# Substitutions in a Nanobody Against an Actinomycete Crystallin

The target was a crystallin from Actinomycetes.

Target sequence: MTGRRAATTLWRPTGPTELALVRELDWRAWPPRLPEQPIFYPVLNEDYAVRIARDWNVKHDGAGYVTRFDVDTEFLSRYPVRQAGGRTILELWVPAEELDEFNAHIVGEIQVVHEFP

Starting nanobody, numbered sequentially along the chain: QLQLVESGGGLVQAGGSMRLSCAASGTIDDYVVGWHRQAPGKQRELVARILDDYPAYDDSVKGRFTISRDNTKNTVYLQMNSLKVEDTAVYYCAALGPGNGLSSSAKYYWGQGTQVTVSS

Co-folded model of the target and the binder:
Amino acid sequence: MTGRRAATTLWRPTGPTELALVRELDWRAWPPRLPEQPIFYPVLNEDYAVRIARDWNVKHDGAGYVTRFDVDTEFLSRYPVRQAGGRTILELWVPAEELDEFNAHIVGEIQVVHEFP
Amino acid sequence: QLQLVESGGGLVQAGGSMRLSCAASGTIDDYVVGWHRQAPGKQRELVARILDDYPAYDDSVKGRFTISRDNTKNTVYLQMNSLKVEDTAVYYCAALGPGNGLSSSAKYYWGQGTQVTVSS
């Protein structure tokens, strides 16, 4: 076995305000959740993230973005994949108190892969 | 401002059933609606959520709890069967946008909670 660890690709639809905070964190971390937000929701399907950003974030935030990032696969095994609809609607439920540890296992940078005006 | 009101909690014997309701003051069509629970001394945990007609469950309740929605009444239900003492908690209804962020655009609406107590 090589020493290189496997990474899993995740997506997150987001709005301008959260994206600005990700930029302030040098594209390496998701900002802490607000006290009323117990769950951070990354998703496992790009098309799911695109639908949310295009339809929800544009409507509610005035713009939408899809981000893409990689996380160490072994670390992610602690989070069951939740099927939240059809077979391509897959998400993880990351408790807010675990987000700092989650961020420490992000591999590389968080990238913007779609923008919707 | 969306308001959520939970009802249906109470005392029930282990093995029993109970149905919780979460009535919203307006349309919830755009929202993920979820049930969270908090036992004394524990953190609030998500047990079930529904987007459109598609539910998702925590493993601890899968097969015993069923979440459903009635958009004509702006209401979400949690049917709890085969209740265990470990299910004792305050149950909170929450509504959030699926693309929710950190700022003022992060609209996370909470109910006041309803107590569920499962006795052995």
């Amino acid at each position: 076995m090589t020493g290189r660890r496997a990474a899993t690709t995740l997506w997150r639809p987001t709005g301008p305000t959260e994206l600005a905070l990700v930029r302030e964190l040098d594209w390496r971390a998701w900002p802490p959740r607000l006290p009323e937000q117990p769950i951070f929701y990354p998703v496992l399907n790009e098309d799911y993230a695109v639908r949310i950003a295009r339809d929800w974030n544009v409507k509610h935030d005035g713009a939408g973005y899809v981000t893409r990032f990689d996380v160490d696969t072994e670390f992610l095994s602690r989070y069951p994949v939740r099927q939240a609809g059809g077979r391509t609607i897959l998400e993880l439920w990351v408790p807010a108190e675990e987000l700092d540890e989650f961020n420490a296992h992000i591999v590389g940078e968080i990238q913007v892969v779609h923008e919707f005006p | 401002q969306l308001q959520l009101v939970e009802s249906g909690g109470g005392l029930v014997q282990a093995g029993g059933s109970m149905r919780l309701s979460c009535a919203a003051s307006g349309t919830i069509d755009d929202y993920v609606v979820g049930w969270h629970r908090q036992a004394p001394g524990k953190q609030r945990e998500l047990v079930a959520r529904i987007l459109d007609d598609y539910p998702a469950y925590d493993d601890s309740v899968k097969g015993r709890f069923t979440i459903s929605r009635d958009n004509t009444k702006n209401t979400v239900y949690l049917q709890m069967n085969s209740l265990k003492v470990e299910d004792t908690a305050v149950y909170y209804c929450a509504a959030l946008g699926p693309g929710n962020g950190l700022s003022s655009s992060a609209k996370y609406y909470w109910g006041q909670g309803t107590q569920v107590t499962v006795s052995s």

All structures and binding outcomes here were computed, not measured.

## 1. P98D

When P98D was introduced, the predicted complex was weaker than the starting one. In the binder's CDR3, Pro98 had rested against target Ile52 and Trp56. Aspartate instead put a negative charge near target Asp61, so repulsion and lost nonpolar contact were likely costs. Binder Asp30 also lost its hydrogen bonds to target Trp56 and His60. The starting design remained the running best.

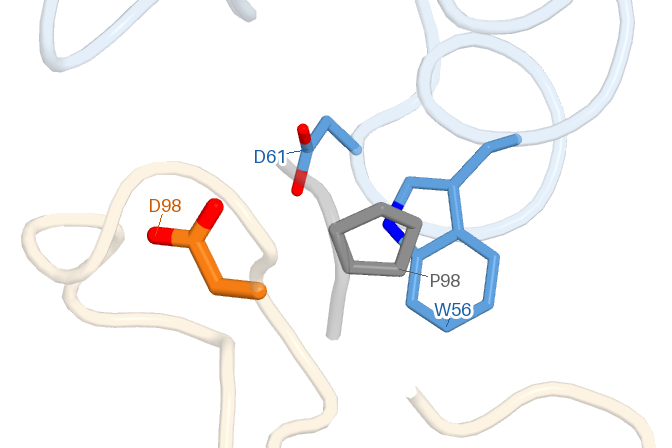
P98D near target Trp56 and Asp61, with the old binder laid onto the new pose (old side chain gray, new orange, target residues blue). Each close-up shows one of several predicted models, with close polar atoms joined by dashes; the description keeps to bonds found in a majority of the models.

## 2. Y57V

Versus the running best, the Y57V variant was predicted to bind about equally well. Tyr57, in CDR2, had made a backbone hydrogen bond to target Arg82, whereas valine only grazed target Arg82 and Trp93. That bond was apparently dispensable, but the substitution was not kept.

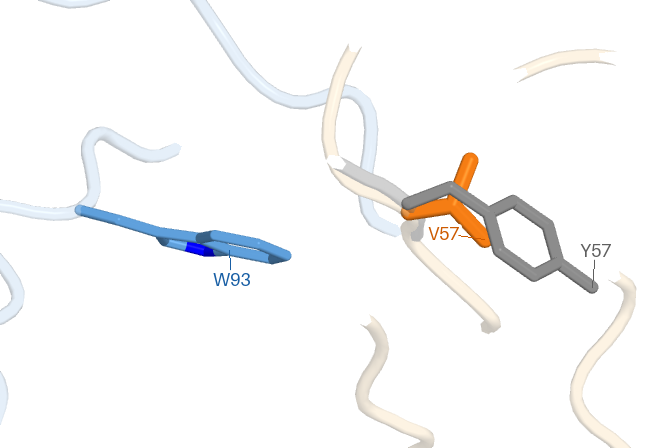
Y57V beside target Trp93.

## 3. A56S/P98I

The modelled grip of the A56S/P98I variant loosened greatly. Ala56 in CDR2 had touched target Ala84 and Trp93, while binder Pro98 had met target Ile52 and Trp56. The variant had no reliable pose to show which substitution was responsible, and both were dropped.

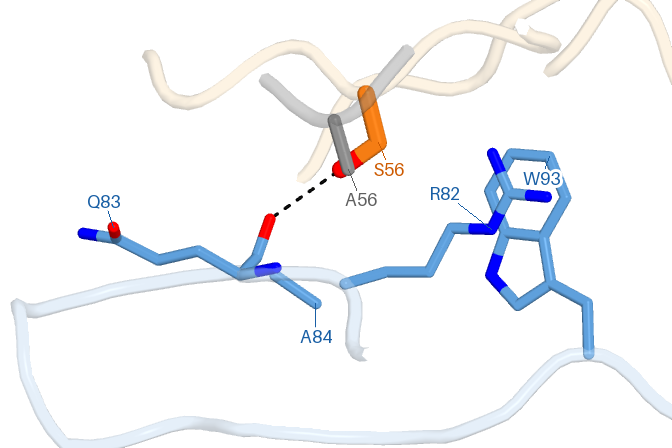
A56S with target Arg82, Gln83, Ala84 and Trp93.

## 4. L96Y

Where L96Y was made, predicted affinity climbed. Leu96 in CDR3 had lain against target Tyr41. Tyrosine kept that contact and added a hydrogen bond to the same residue, plausibly because a ring bearing a hydroxyl can serve both the nonpolar and polar parts of another tyrosine. This variant became the running best.

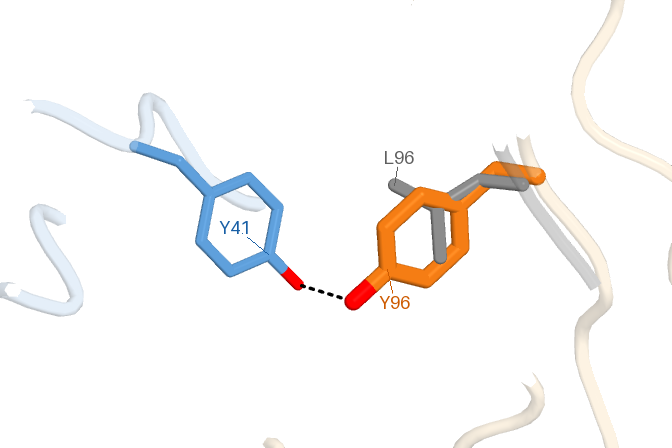
L96Y beside target Tyr41.

## 5. L51F/G97L/N100S

With L51F/G97L/N100S installed, the nanobody was predicted to be a superior binder. In CDR2, Leu51 had lacked a steady partner, but phenylalanine reached target Tyr48, Ile52 and Trp56. In CDR3, Gly97 had only brushed target Trp56, while leucine settled against target His60. Binder Ser100 lacked the hydrogen bonds that Asn100 had made to target Arg12 and Gln37.

Added hydrophobic contact may have outweighed the lost bonds, though no single substitution could be credited. All three were carried forward.

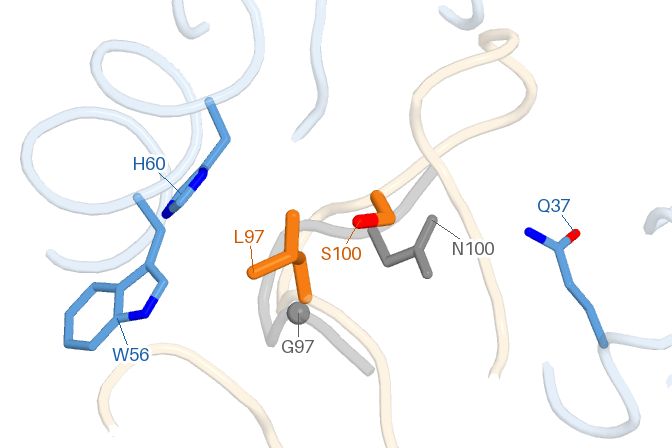
N100S and G97L with target Gln37, Trp56 and His60.

## 6. P55W/Y108R

In this binder, P55W/Y108R sharply reduced computed binding. Pro55 in CDR2 had skimmed target Gln83 through Gly85, and Tyr108 in CDR3 had covered target Glu36, Gln37 and Pro38. Added bulk or the lost ring could have been to blame, but no dependable pose emerged. Neither substitution was kept.

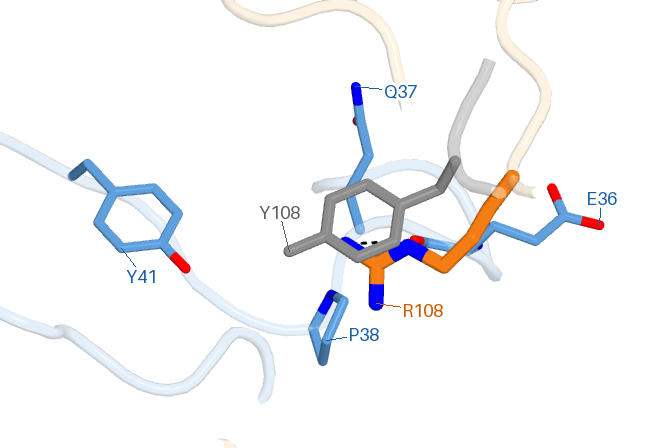
Y108R with target Glu36, Gln37, Pro38 and Tyr41.

## 7. Y54L/Y96M

When Y54L/Y96M was introduced, the modelled complex was tighter. In CDR2, Tyr54 had touched target Ala84, Gly85 and Ile89; leucine retained only Ile89. Binder Met96 still lay against target Tyr41, without the hydrogen bond. Meanwhile, binder Asp30 and Asp52 gained contact with target Trp56.

The smaller side chains may have let the interface settle more closely, and the hydrogen bond from position 96 appeared nonessential. This variant became the running best.

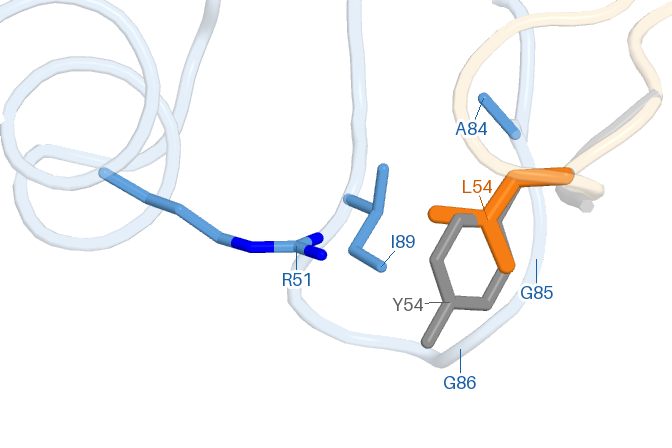
Y54L with target Arg51, Ala84, Gly85, Gly86 and Ile89.

## 8. G99Y

Versus the running best, the G99Y variant was the weaker binder in the prediction. Tyrosine preserved this CDR3 position's backbone hydrogen bond to target Asn57 and reached target Pro13, Tyr41, Ile52 and Trp56. However, binder Met96 lost target Tyr41, and binder Pro98 lost target Ile52. The ring seemed to gain contacts by displacing its neighbours, and glycine stayed.

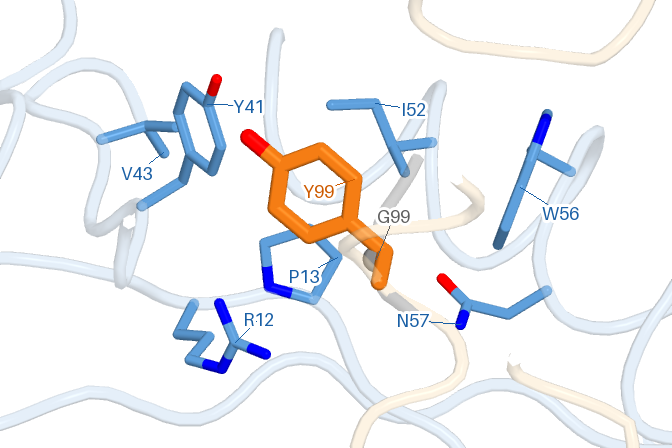
G99Y among target Pro13, Tyr41, Ile52, Trp56 and Asn57.

## 9. A56N

The predicted grip of the A56N variant loosened drastically. Binder Ala56 had sat against target Ala84, and the variant could not be placed with confidence. Asparagine was perhaps too large or too polar for a spot suited to a methyl group. Alanine was retained.

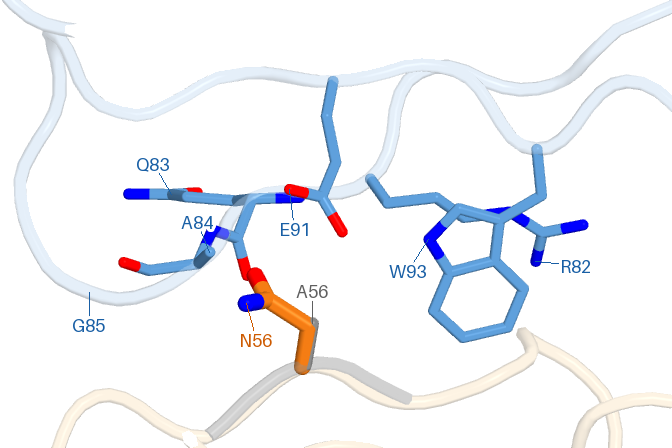
A56N laid onto the earlier design's pose, near target Arg82, Ala84, Glu91 and Trp93.

## 10. G99L

Where G99L was made, computed affinity fell steeply. Leucine touched target Tyr41 and Ile52 but lost glycine's backbone hydrogen bond to target Asn57, and binder Pro98 again parted from target Ile52. Crowding plus the missing bond might explain a larger loss than with tyrosine. The running best was unchanged.

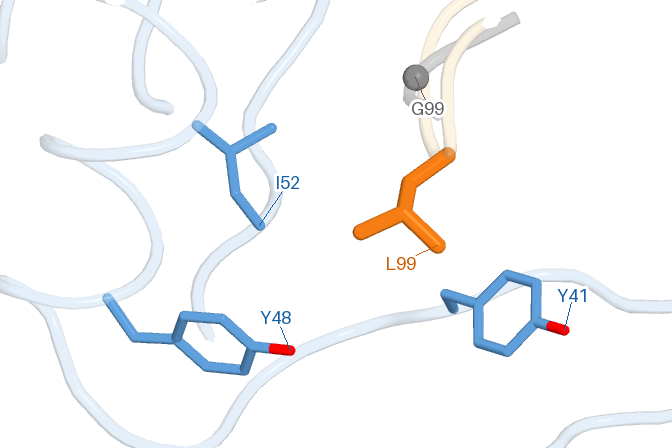
G99L near target Tyr41, Tyr48 and Ile52, with the old binder laid onto the new pose.

## 11. D30R

With D30R installed, the nanobody was expected to be a far inferior binder. Asp30 in CDR1 had formed a salt bridge with target Lys59 and hydrogen bonds with target Trp56 and His60. No trustworthy pose was found, but reversing the charge presumably turned attraction to the lysine into repulsion. Aspartate stayed.

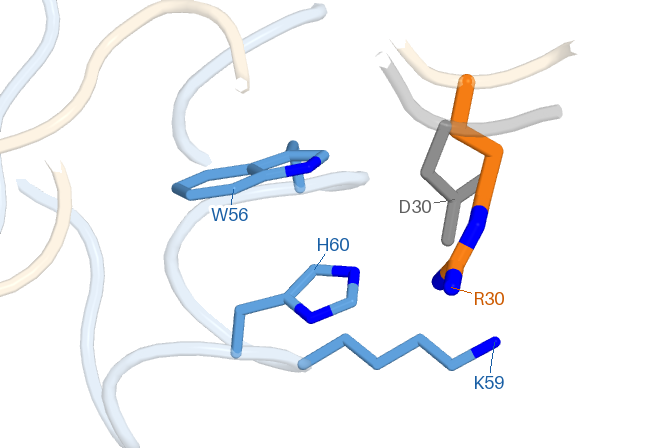
D30R with target Trp56, Lys59 and His60.

## 12. P55L/D58Y/G99L

In this binder, P55L/D58Y/G99L greatly reduced predicted binding. Binder Pro55 had made only glancing contact, but Asp58 in CDR2 had formed a salt bridge with target Arg82, which neutral tyrosine could not replace. The pose was uncertain, and since G99L alone had already caused a large loss, the other substitutions could not be judged. None was kept.

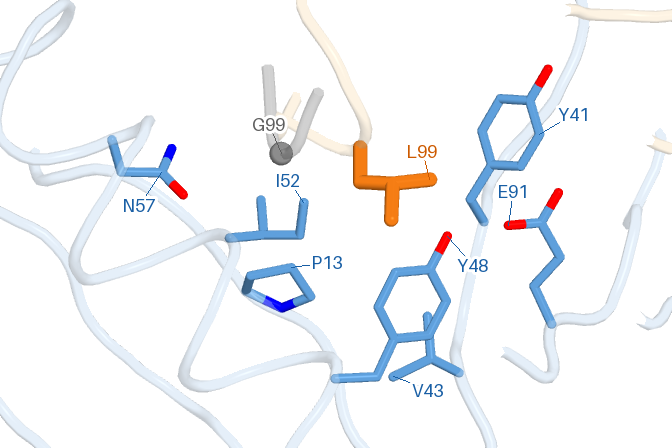
G99L among target Pro13, Tyr41, Tyr48, Ile52 and Asn57.

## 13. D30F/A106M

When D30F/A106M was introduced, the computed complex was much weaker. Phenylalanine removed the charge that had paired with target Lys59, while Ala106 in CDR3 had scarcely reached target Leu34 and Gln37. Given the D30R result, losing aspartate was the likelier cause, though no reliable pose confirmed it. The variant was discarded.

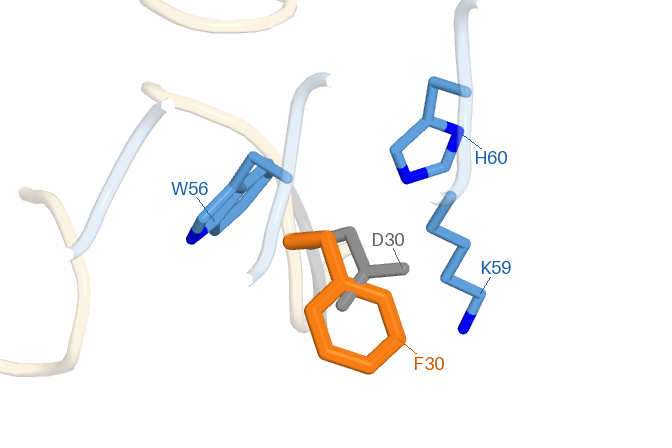
D30F with target Trp56, Lys59 and His60.

## 14. L54F/G99H

Versus the running best, the L54F/G99H variant was modelled as by far the weaker binder. Binder position 54 traded target Ile89 for Ala84 and Gly85. Binder His99 kept the backbone bond to target Asn57 and added target Pro13, Tyr41 and Ile52. Yet binder Pro98 once more lost target Ile52, and binder Asp52 came away from target Trp56. This again suggested crowding at position 99, although L54F may have contributed. Both were dropped.

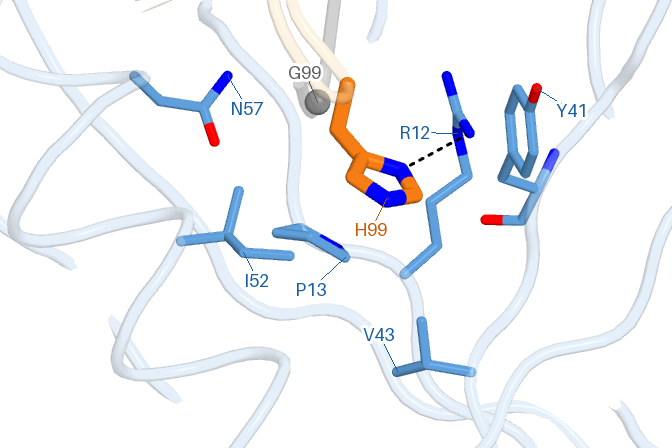
G99H among target Pro13, Tyr41, Ile52 and Asn57.

## 15. F51T

The computed grip of the F51T variant loosened severely. Binder Phe51 had nestled against target Tyr48, Ile52 and Trp56. The threonine variant had no convincing pose, and its short, polar side chain was probably unable to cover that hydrophobic patch. Phenylalanine was retained.

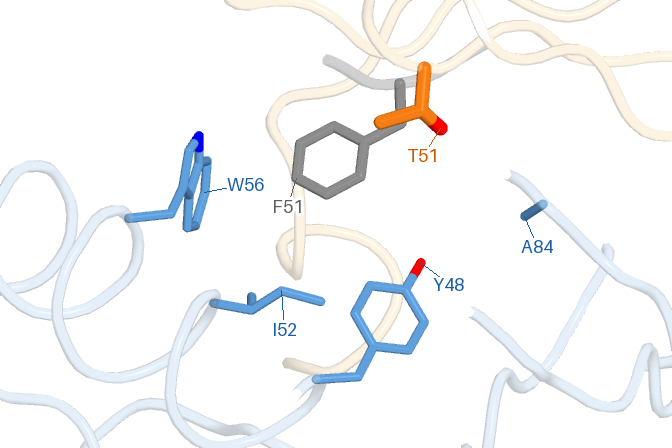
F51T with target Tyr48, Ile52, Trp56 and Ala84.

## 16. S100I/S105R/Y108F

Where S100I/S105R/Y108F was made in CDR3, predicted affinity slipped. Binder Ile100 kept a backbone hydrogen bond to target Arg12, which Ser100 also made in the running best. Binder Phe108 preserved contact with target Glu36 through Pro38. Binder Ser105 had lightly touched target His60 and Asp61, whereas arginine found no lasting partner. These contacts did not clearly explain the loss, and the variant was set aside.

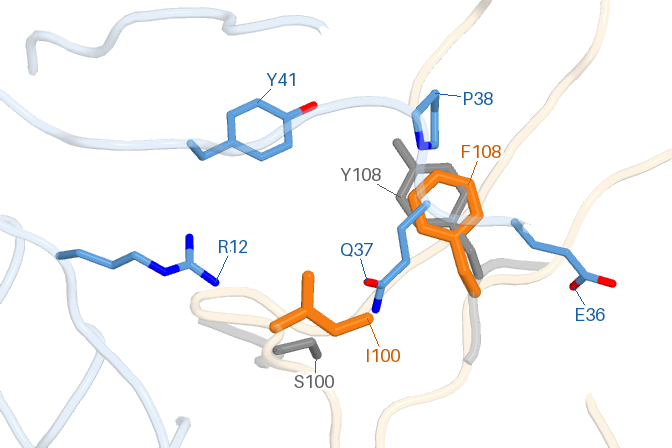
Y108F and S100I with target Arg12, Glu36, Gln37, Pro38 and Tyr41.

## The overall best and what the predictions favored

Variant 7 was the overall best, predicted to bind far better than the starting design, from which it differed by L51F/Y54L/L96M/G97L/N100S.

Final sequence: QLQLVESGGGLVQAGGSMRLSCAASGTIDDYVVGWHRQAPGKQRELVARIFDDLPAYDDSVKGRFTISRDNTKNTVYLQMNSLKVEDTAVYYCAAMLPGSGLSSSAKYYWGQGTQVTVSS

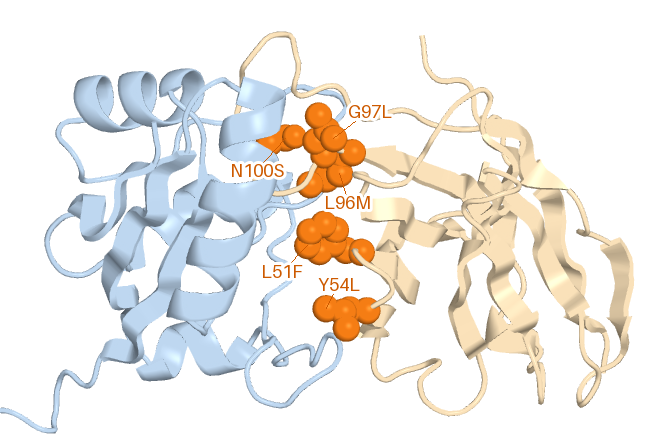
The final complex, with the target pale blue, the binder pale orange and side chains differing from the start as orange spheres.

The predictions favored hydrophobic coverage of the target's helical surface: an aromatic at binder position 51 against Tyr48, Ile52 and Trp56, proline at 98 against Ile52 and Trp56, and leucine at 97 against His60. Binder Met96 on target Tyr41 and binder Leu54 on target Ile89 were favored as a pair.

Complementary charges accompanied this core. Binder Asp30, Asp52, Asp58 and Arg49 paired with target Lys59, Arg51, Arg82 and Glu91, respectively, though only Asp30 was varied alone. The binder's backbone at 99 through 101 bonded to target Asn57, Arg12 and Gln37, and its aromatic at 108 covered target Glu36 through Pro38. Binder Leu46, Leu102 and Trp110 supplied further nonpolar contact but were never varied.

In the binder, the predictions disfavored replacing Asp30, putting a short polar residue at 51, placing a larger polar one at 56, or adding negative charge at 98. They also favored keeping glycine at 99, where bulky side chains gained contacts of their own but apparently disrupted those of their neighbours.